# Substitutions in a minibinder against a GIY-YIG domain protein

Our target was a GIY-YIG domain-containing protein from Alphaproteobacteria: MLLAGGFEHTADWVLVSGDLRPSEVLPKRRGVYAFMKDDDALYVGVATMGLAKRLYFYGRPGVTQRTSQRIGAALKAELEAGATIRIFTASPPDLEWNGLPVAGDAGLELGLIQTFRPPWNLRSSKAASSPGSL

We began with this 74-residue minibinder: NDLPYPEMVALYDATYDASKEARRQIATGAASPAVAAEMRALLARIDYLRAGDVDTDYEELRRLLRRLRRAIRQ

Structure prediction before any mutation:
Amino acid sequence: MLLAGGFEHTADWVLVSGDLRPSEVLPKRRGVYAFMKDDDALYVGVATMGLAKRLYFYGRPGVTQRTSQRIGAALKAELEAGATIRIFTASPPDLEWNGLPVAGDAGLELGLIQTFRPPWNLRSSKAASSPGSL
Amino acid sequence: NDLPYPEMVALYDATYDASKEARRQIATGAASPAVAAEMRALLARIDYLRAGDVDTDYEELRRLLRRLRRAIRQ
């Protein structure tokens, strides 16, 4: 469970006059986020630009921000269908391996995608669909 | 160049709305060719700044927004 792993439930996705927005002010620091529907992780991402800024763009993506457009549309569809989608975040420290830097948030994002296989993470969620991996 | 969250949202909302209107004018032919070329250059820079890292140059973004709004009013 993400809570046991040090994630916090920081906000919900909400529609405010039809606009997708977080329900609470998010931290400006960088970190990892997960969009949870009940106990299911629908999407996991890393916010190198900062959690507040990255999550803003899911509601108002630029025309070239294709991932933000796709995930923002999926979030809106779930909310319009009456789902509750929670935002969980964590800001793990960076690590080292033999004195070499390891980005804690990027590593955590990858580990969570591989473990939970969220359906909206297309590259990681498609690993099980490889024809030869049955 | 740090902004409180509500001011950041207001600036990004304003640039989103102006960008949408500029793209509409380009697509419909409402902007002259010279104005459309300027709009495209401004939009490219705005898109770059929105996709940047955590240290967005908000003063440049404000300047770009003013120029884009002026072009829209042509």
């Amino acid at each position: 469970m993400l809570l046991a792993g040090g994630f916090e439930h920081t906000a919900d996705w909400v529609l405010v006059s039809g606009d997708l927005r977080p329900s609470e002010v998010l931290p400006k620091r960088r970190g990892v986020y997960a969009f949870m529907k009940d106990d299911d992780a629908l999407y996991v991402g890393v916010a190198t630009m900062g959690l507040a800024k990255r999550l803003y763009f899911y509601g108002r993506p630029g025309v070239t921000q294709r991932t933000s457009q796709r995930i923002g549309a999926a979030l809106k569809a779930e909310l319009e269908a009456g789902a509750t989608i929670r935002i969980f975040t964590a800001s793990p420290p960076d690590l080292e391996w033999n004195g070499l830097p390891v980005a804690g948030d990027a590593g955590l994002e990858l580990g969570l995608i591989q473990t939970f296989r969220p359906p909206w993470n297309l590259r990681s969620s498609k690993a099980a669909s490889s024809p030869g991996s049955l | 160049n740090d902004l409180p969250y509500p001011e950041m949202v207001a600036l990004y909302d304003a640039t989103y709305d102006a960008s949408k209107e500029a793209r509409r004018q380009i697509a419909t032919g409402a902007a002259s060719p010279a104005v459309a070329a300027e709009m495209r250059a401004l939009l490219a820079r705005i898109d770059y700044l929105r996709a940047g890292d955590v240290d967005t140059d908000y003063e440049e973004l404000r300047r770009l927004l003013r120029r884009l709004r002026r072009a829209i009013r042509q």

The site centred on the target's helical residues A52, K53, Y56 and F57, flanked by loops carrying K28, M49 and R60. The binder lay across it with its N-terminal loop, helix 1, the end of helix 2 and the following loop.

All the structures and binding outcomes you will meet here were computed, not measured. Each design was built on the best one so far, the template, and compared with it. Substitutions always refer to the binder.

## D17H + V54I + T56F

D17H + V54I + T56F yielded a much looser predicted binder. In the template, D17 formed a salt bridge with target R60, V54 rested against target M49, and T56 hydrogen-bonded to target K53. Losing the acid and the hydroxyl may have mattered, but the variant had no reliable pose to inspect. We kept the starting design.

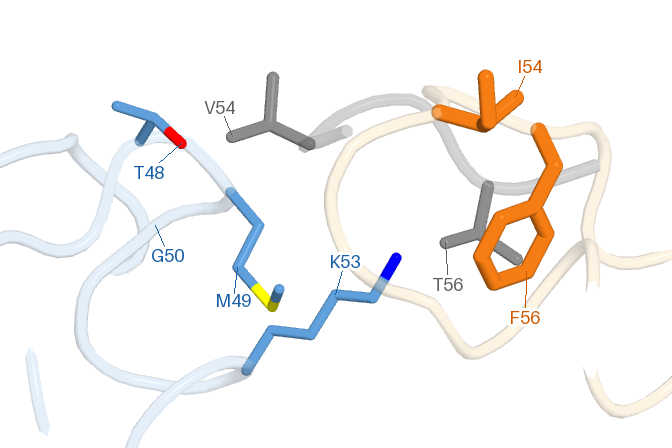
V54I and T56F near target T48, M49, G50 and K53, overlaid on the template's pose, with old side chains gray, new ones orange and target residues blue. Throughout, dashed lines are the polar contacts of just the one model drawn; the text counts only contacts that most of the models share.

## P4F + Y12D + T56W

With P4F + Y12D + T56W, expected affinity fell sharply. P4 had only grazed target K28, but Y12 had packed against target K53, Y56 and F57. Aspartate offers little such surface, and tryptophan lacks T56's hydroxyl. Either could explain why no convincing complex emerged.

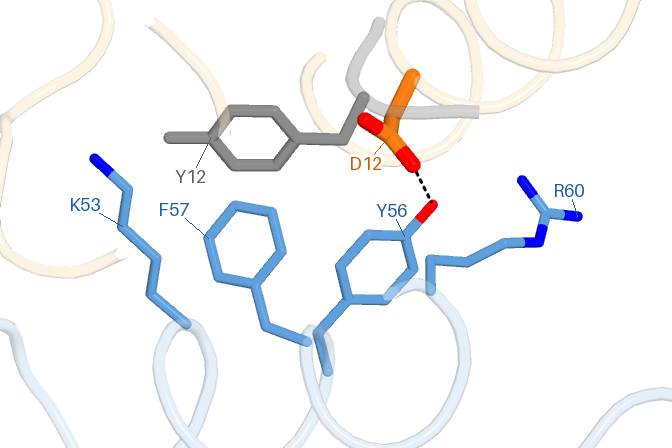
Y12D beside target K53, Y56, F57 and R60.

## P4D + V54H

We estimated that P4D + V54H left binding about unchanged. Position 4 still just brushed target K28. H54 traded valine's packing on target M49 for a backbone hydrogen bond to target K53, while binder D53 lost its own such bond and binder M8 met target A52. The exchanges apparently balanced, and the template stayed.

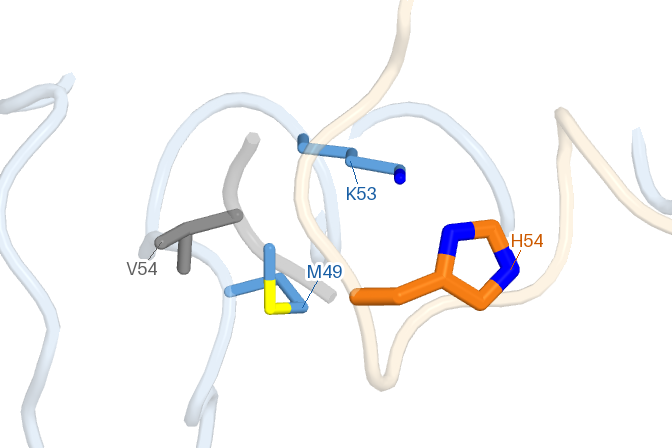
V54H near target M49 and K53, with the old binder overlaid on the new pose.

## Y16Q + G52S

Think of Y16Q + G52S as a major downgrade to predicted binding. Y16 had lain against target R60, while G52 had skimmed target M49 and K53. An aromatic ring suits arginine's flat, charged end, so losing it was a plausible cause, though the new pose was too uncertain to tell.

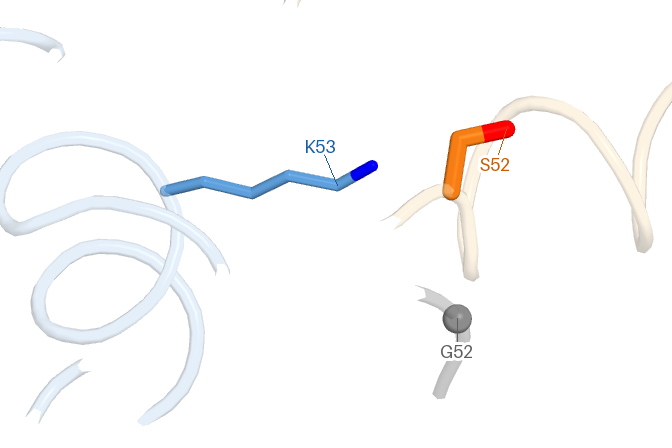
G52S beside target K53.

## A51S + D53P

What A51S + D53P produced was weaker predicted binding, without a trustworthy pose. A51 had made only glancing contact with target M49 and Q65, whereas D53 had a backbone hydrogen bond to target K53. Proline restricts the backbone and lacks an amide hydrogen, which may have disturbed this loop.

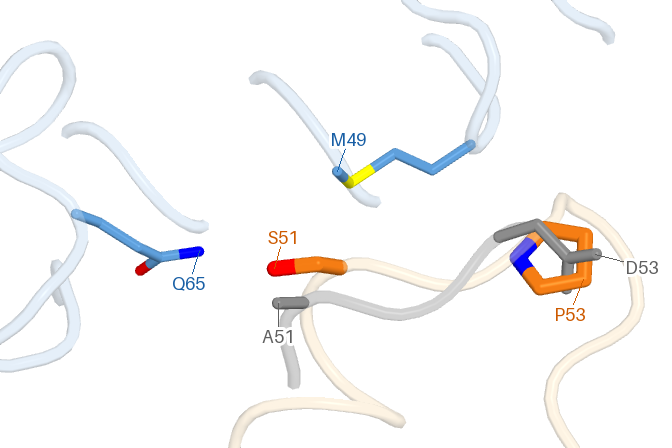
A51S and D53P near target M49 and Q65.

## Y5F + R50Q

Y5F + R50Q gave a far looser binder in the calculations. Y5 had packed on target V25 and A52, and R50 had lain on target F57 while hydrogen-bonding to the backbone of target R60. Glutamine is shorter and may have covered F57 poorly, but without a settled pose I could not excuse the lost tyrosine hydroxyl either.

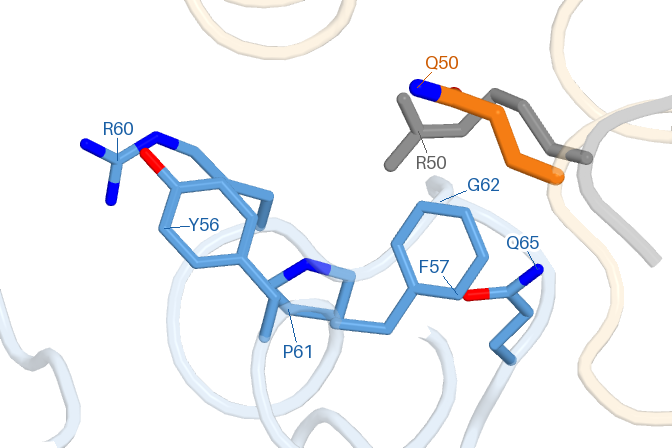
R50Q among target Y56, F57, R60, P61, G62 and Q65.

## Y12L + D13L

When the binder carried Y12L + D13L, its predicted affinity dropped steeply. Besides removing Y12's ring, this erased the acid through which D13 paired with target R21 and R60 and hydrogen-bonded to target Y56. Leucine can do neither, and no credible complex was found.

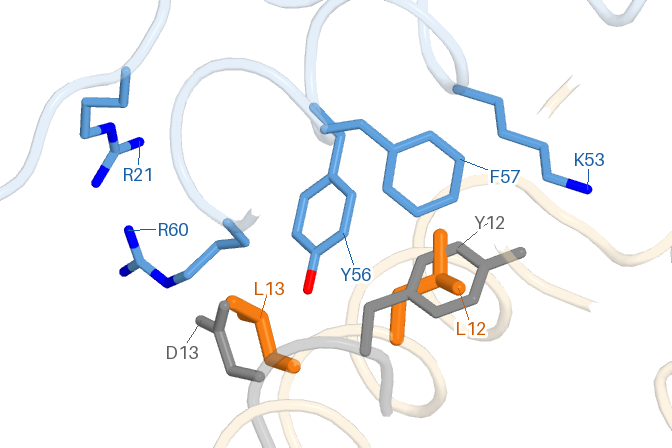
Y12L and D13L beside target R21, K53, Y56, F57 and R60.

## L3I + D13S

We estimated that L3I + D13S greatly diminished binding, leaving the pose unresolved. L3 had bonded to target K28 through its backbone, which isoleucine could in principle also do. My suspicion fell on serine: it is polar, but cannot offer the target's arginines a negative charge.

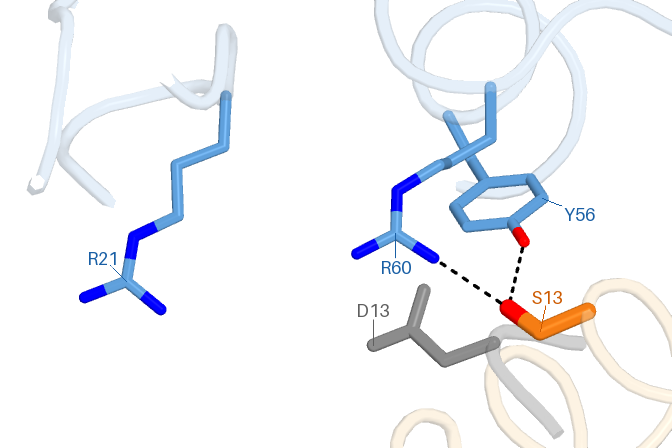
D13S beside target R21, Y56 and R60.

## D2E + D13S + R23P

D2E + D13S + R23P counted as another large downgrade to modelled binding, with no dependable pose. Glutamate preserved the charge D2 had presented to target K28. However, D13's charge was gone again, and proline, replacing an arginine that had touched target V63, risked kinking helix 1.

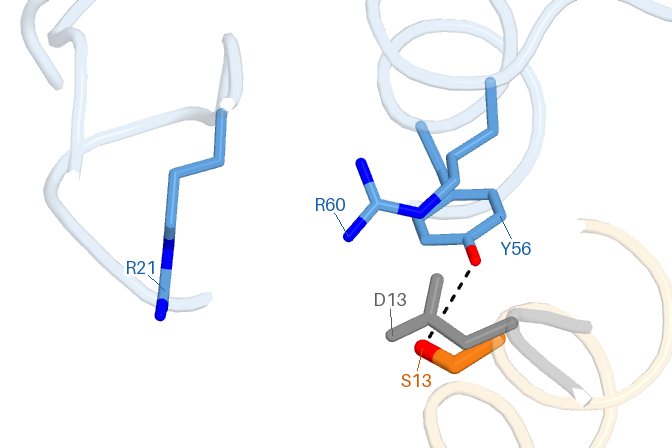
D13S with target R21, Y56 and R60.

## Y12D + D53E

The result of Y12D + D53E was much weaker predicted binding. D53E merely lengthened an acid whose bond to target K53 had come from the backbone. Y12D stripped a ring from the target's K53, Y56 and F57 patch, making it the likelier cause, although the binder could not be placed with confidence.

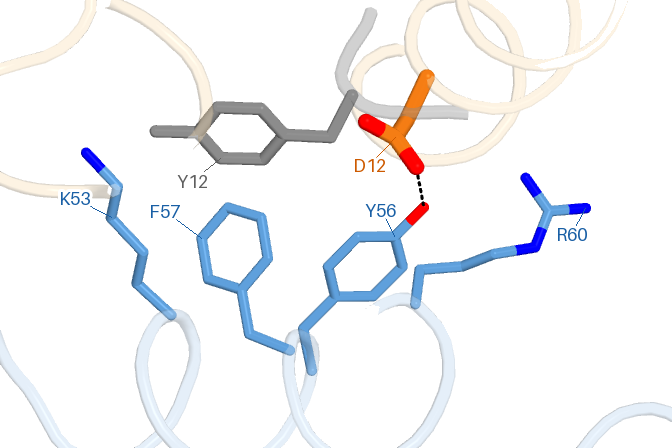
Y12D facing target K53, Y56, F57 and R60.

## Y12R + A51K + D53F

Y12R + A51K + D53F yielded a far looser predicted binder. The substitutions at the Y12 packing site and the lightly touching A51 added positive charge, while D53F removed an acid. A surface rich in lysine and arginine may have repelled this combination, though no firm pose confirmed it.

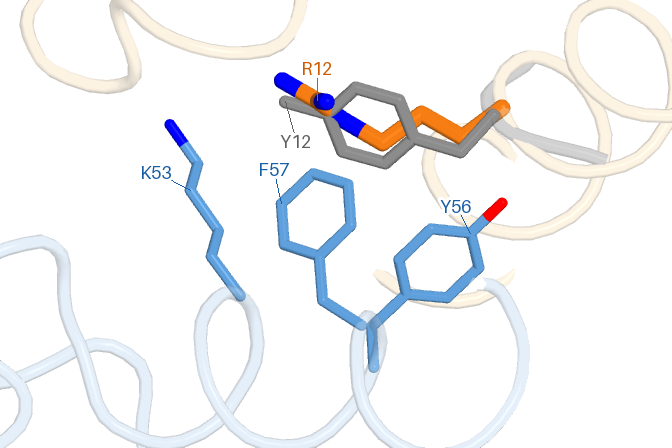
Y12R beside target K53, Y56 and F57.

## L3F + R23F + V54Y

With L3F + R23F + V54Y, expected affinity fell a long way. Aromatic rings replaced the residues meeting target K28, V63 and M49, respectively. Crowding was possible, but the pose was unreliable and the old contacts did not single out a cause.

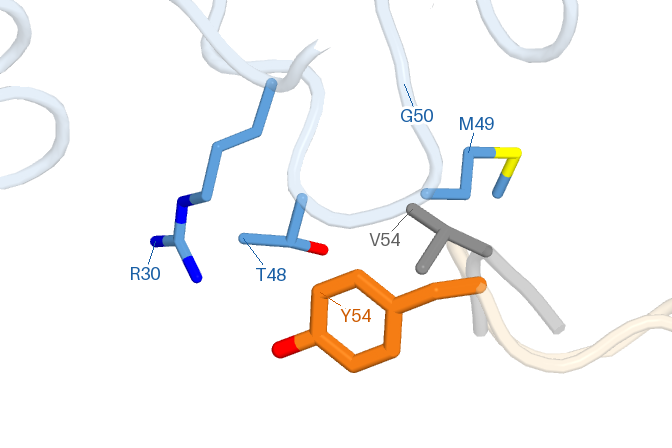
V54Y near target R30, T48, M49 and G50, overlaid on the template's pose.

## V9M + G52D

We estimated that V9M + G52D made essentially no difference to binding. M9 packed on target Y56 as valine had, and D52 gained a salt bridge with target R54. Binder M8, R50 and A51 also picked up contacts, but binder D53 lost its bond to target K53, and V54 left target M49. A new salt bridge thus brought no net gain, and the starting design remained the template.

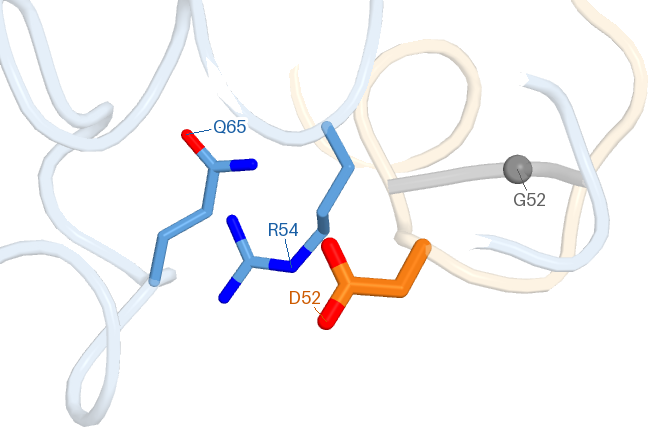
G52D near target R54 and Q65, with the old binder overlaid on the new pose.

## R50M + A51G + G52S

Think of R50M + A51G + G52S as an upgrade to predicted binding. M50 gave up arginine's bond to the backbone of target R60 but still packed on target F57, a good partner for its flexible, nonpolar side chain. G51 remained peripheral, while M50 and S52 both gained backbone hydrogen bonds to target K53.

Binder D53 switched from target K53 to T48, and binder M8 reached target A52. Meanwhile Y12 lost its packing on target F57, and V54 on target M49. I inferred that the end of helix 2 had settled better around the lysine, though no single substitution could take credit. Notice that G52S had also appeared in a losing design, so it was neither fatal nor a guarantee. This became the template.

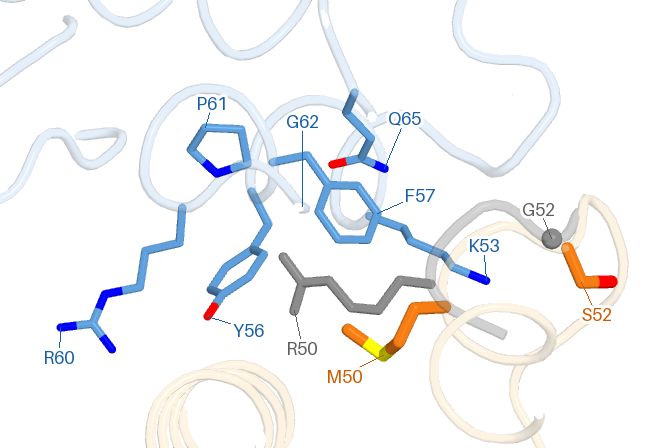
R50M and G52S near target K53, Y56, F57 and R60.

## L3D + L49W + G51T

What L3D + L49W + G51T produced was markedly weaker predicted binding. D3 lost the backbone bond to target K28, and neighbouring D2 lost its salt bridge there. W49 kept leucine's backbone bond to target K53. T51 gained packing on target F57 and V54 bonded to K53, but M50's bond to that lysine disappeared. The gains apparently could not repay the losses, so we kept the template.

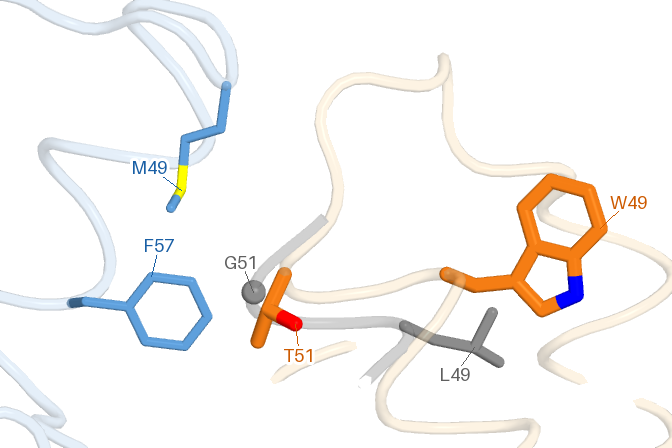
G51T and L49W near target M49 and F57.

## P6E + Y12F

P6E + Y12F yielded a tighter predicted binder. F12 retained the packing on target K53 and Y56 and the backbone bond to Y56. Tyrosine's hydrogen bond to K53 was already absent in this template, so the hydroxyl was probably dispensable. E6 brushed target V25, where proline had made no steady contact, and binder Y5 extended its packing to target L26. Either substitution might have helped, and both went forward.

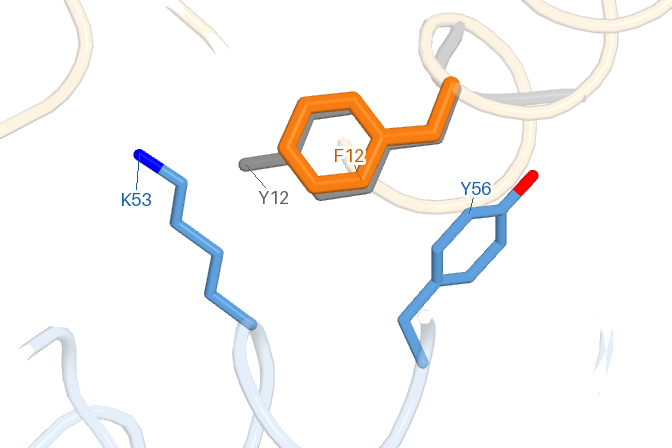
Y12F beside target K53 and Y56.

## F12V + D13I

Once the binder carried F12V + D13I, its expected affinity plunged and no secure pose remained. Valine removed the ring from target K53 and Y56, and isoleucine removed the acid from target R21 and R60. Both are also branched near the backbone, which helices tend to disfavour. The template stood.

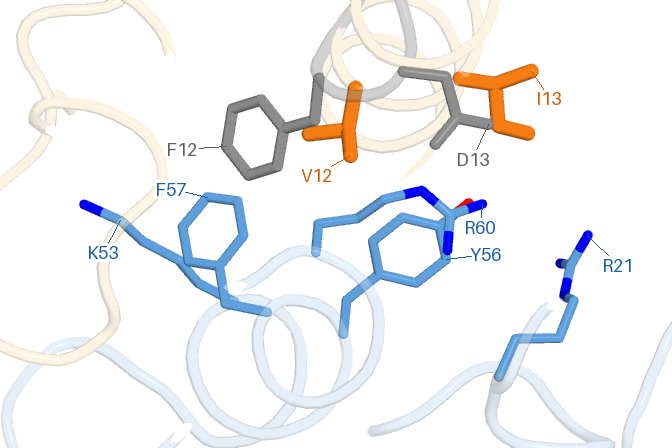
F12V and D13I beside target R21, K53, Y56, F57 and R60.

## V54R + E59R

We estimated that V54R + E59R boosted binding, and this design became the template. Position 54 barely reached target K53 before or after, and position 59, in helix 3, never contacted the target steadily. Binder D53 gained a hydrogen bond to the backbone of target M49. The effect may have been indirect; the new arginines' own contacts did not explain it.

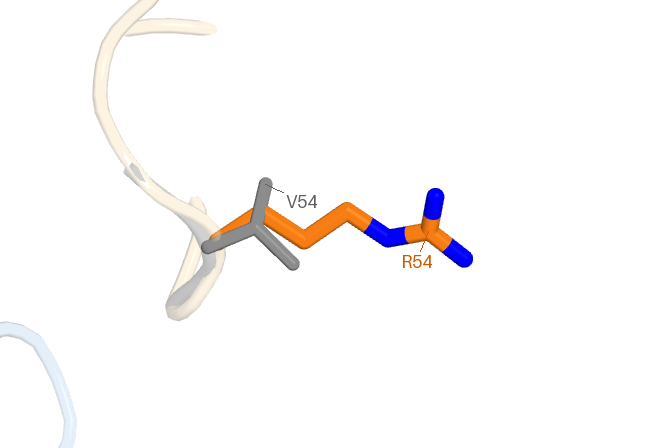
V54R, with no target residue close enough to be drawn.

## What the target asked of a binder

The best design carried P6E + Y12F + R50M + A51G + G52S + V54R + E59R, and was predicted to bind far better than the start, with a confident interface: NDLPYEEMVALFDATYDASKEARRQIATGAASPAVAAEMRALLARIDYLMGSDRDTDYRELRRLLRRLRRAIRQ

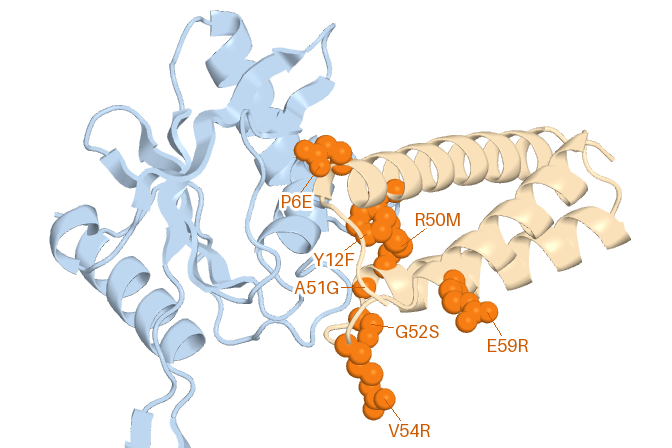
The final complex, with the target pale blue, the binder pale orange and side chains that differ from the start as orange spheres.

So what did the predictions favour? In helix 1, they favoured an aromatic ring at binder position 12, against target K53 and Y56, and aspartate at 13, against target Y56 and R60. Every design that gave up either fared much worse, although each carried other substitutions too. Binder Y16 and D17 added a ring and an acid at target R60, and R23 packed on target V63.

Near the N-terminus, the favoured designs held target K28 with the acid of D2 and the backbone of L3, while Y5 and M8 supplied nonpolar surface against the target's V25, L26 and A52 patch.

Around the end of helix 2, they favoured methionine at 50 on target F57, small residues at 51 and 52, and backbone bonds from 49, 50 and 52 to target K53. Binder T56 also bonded to that lysine, while D53 engaged target T48 and M49.

Designs that put proline at 23 or 53, an aromatic ring at 56, or a replacement for L3 were all predicted to bind less well. Above all, the predictions argued against removing the rings and acids that faced the target's K53, Y56 and R60.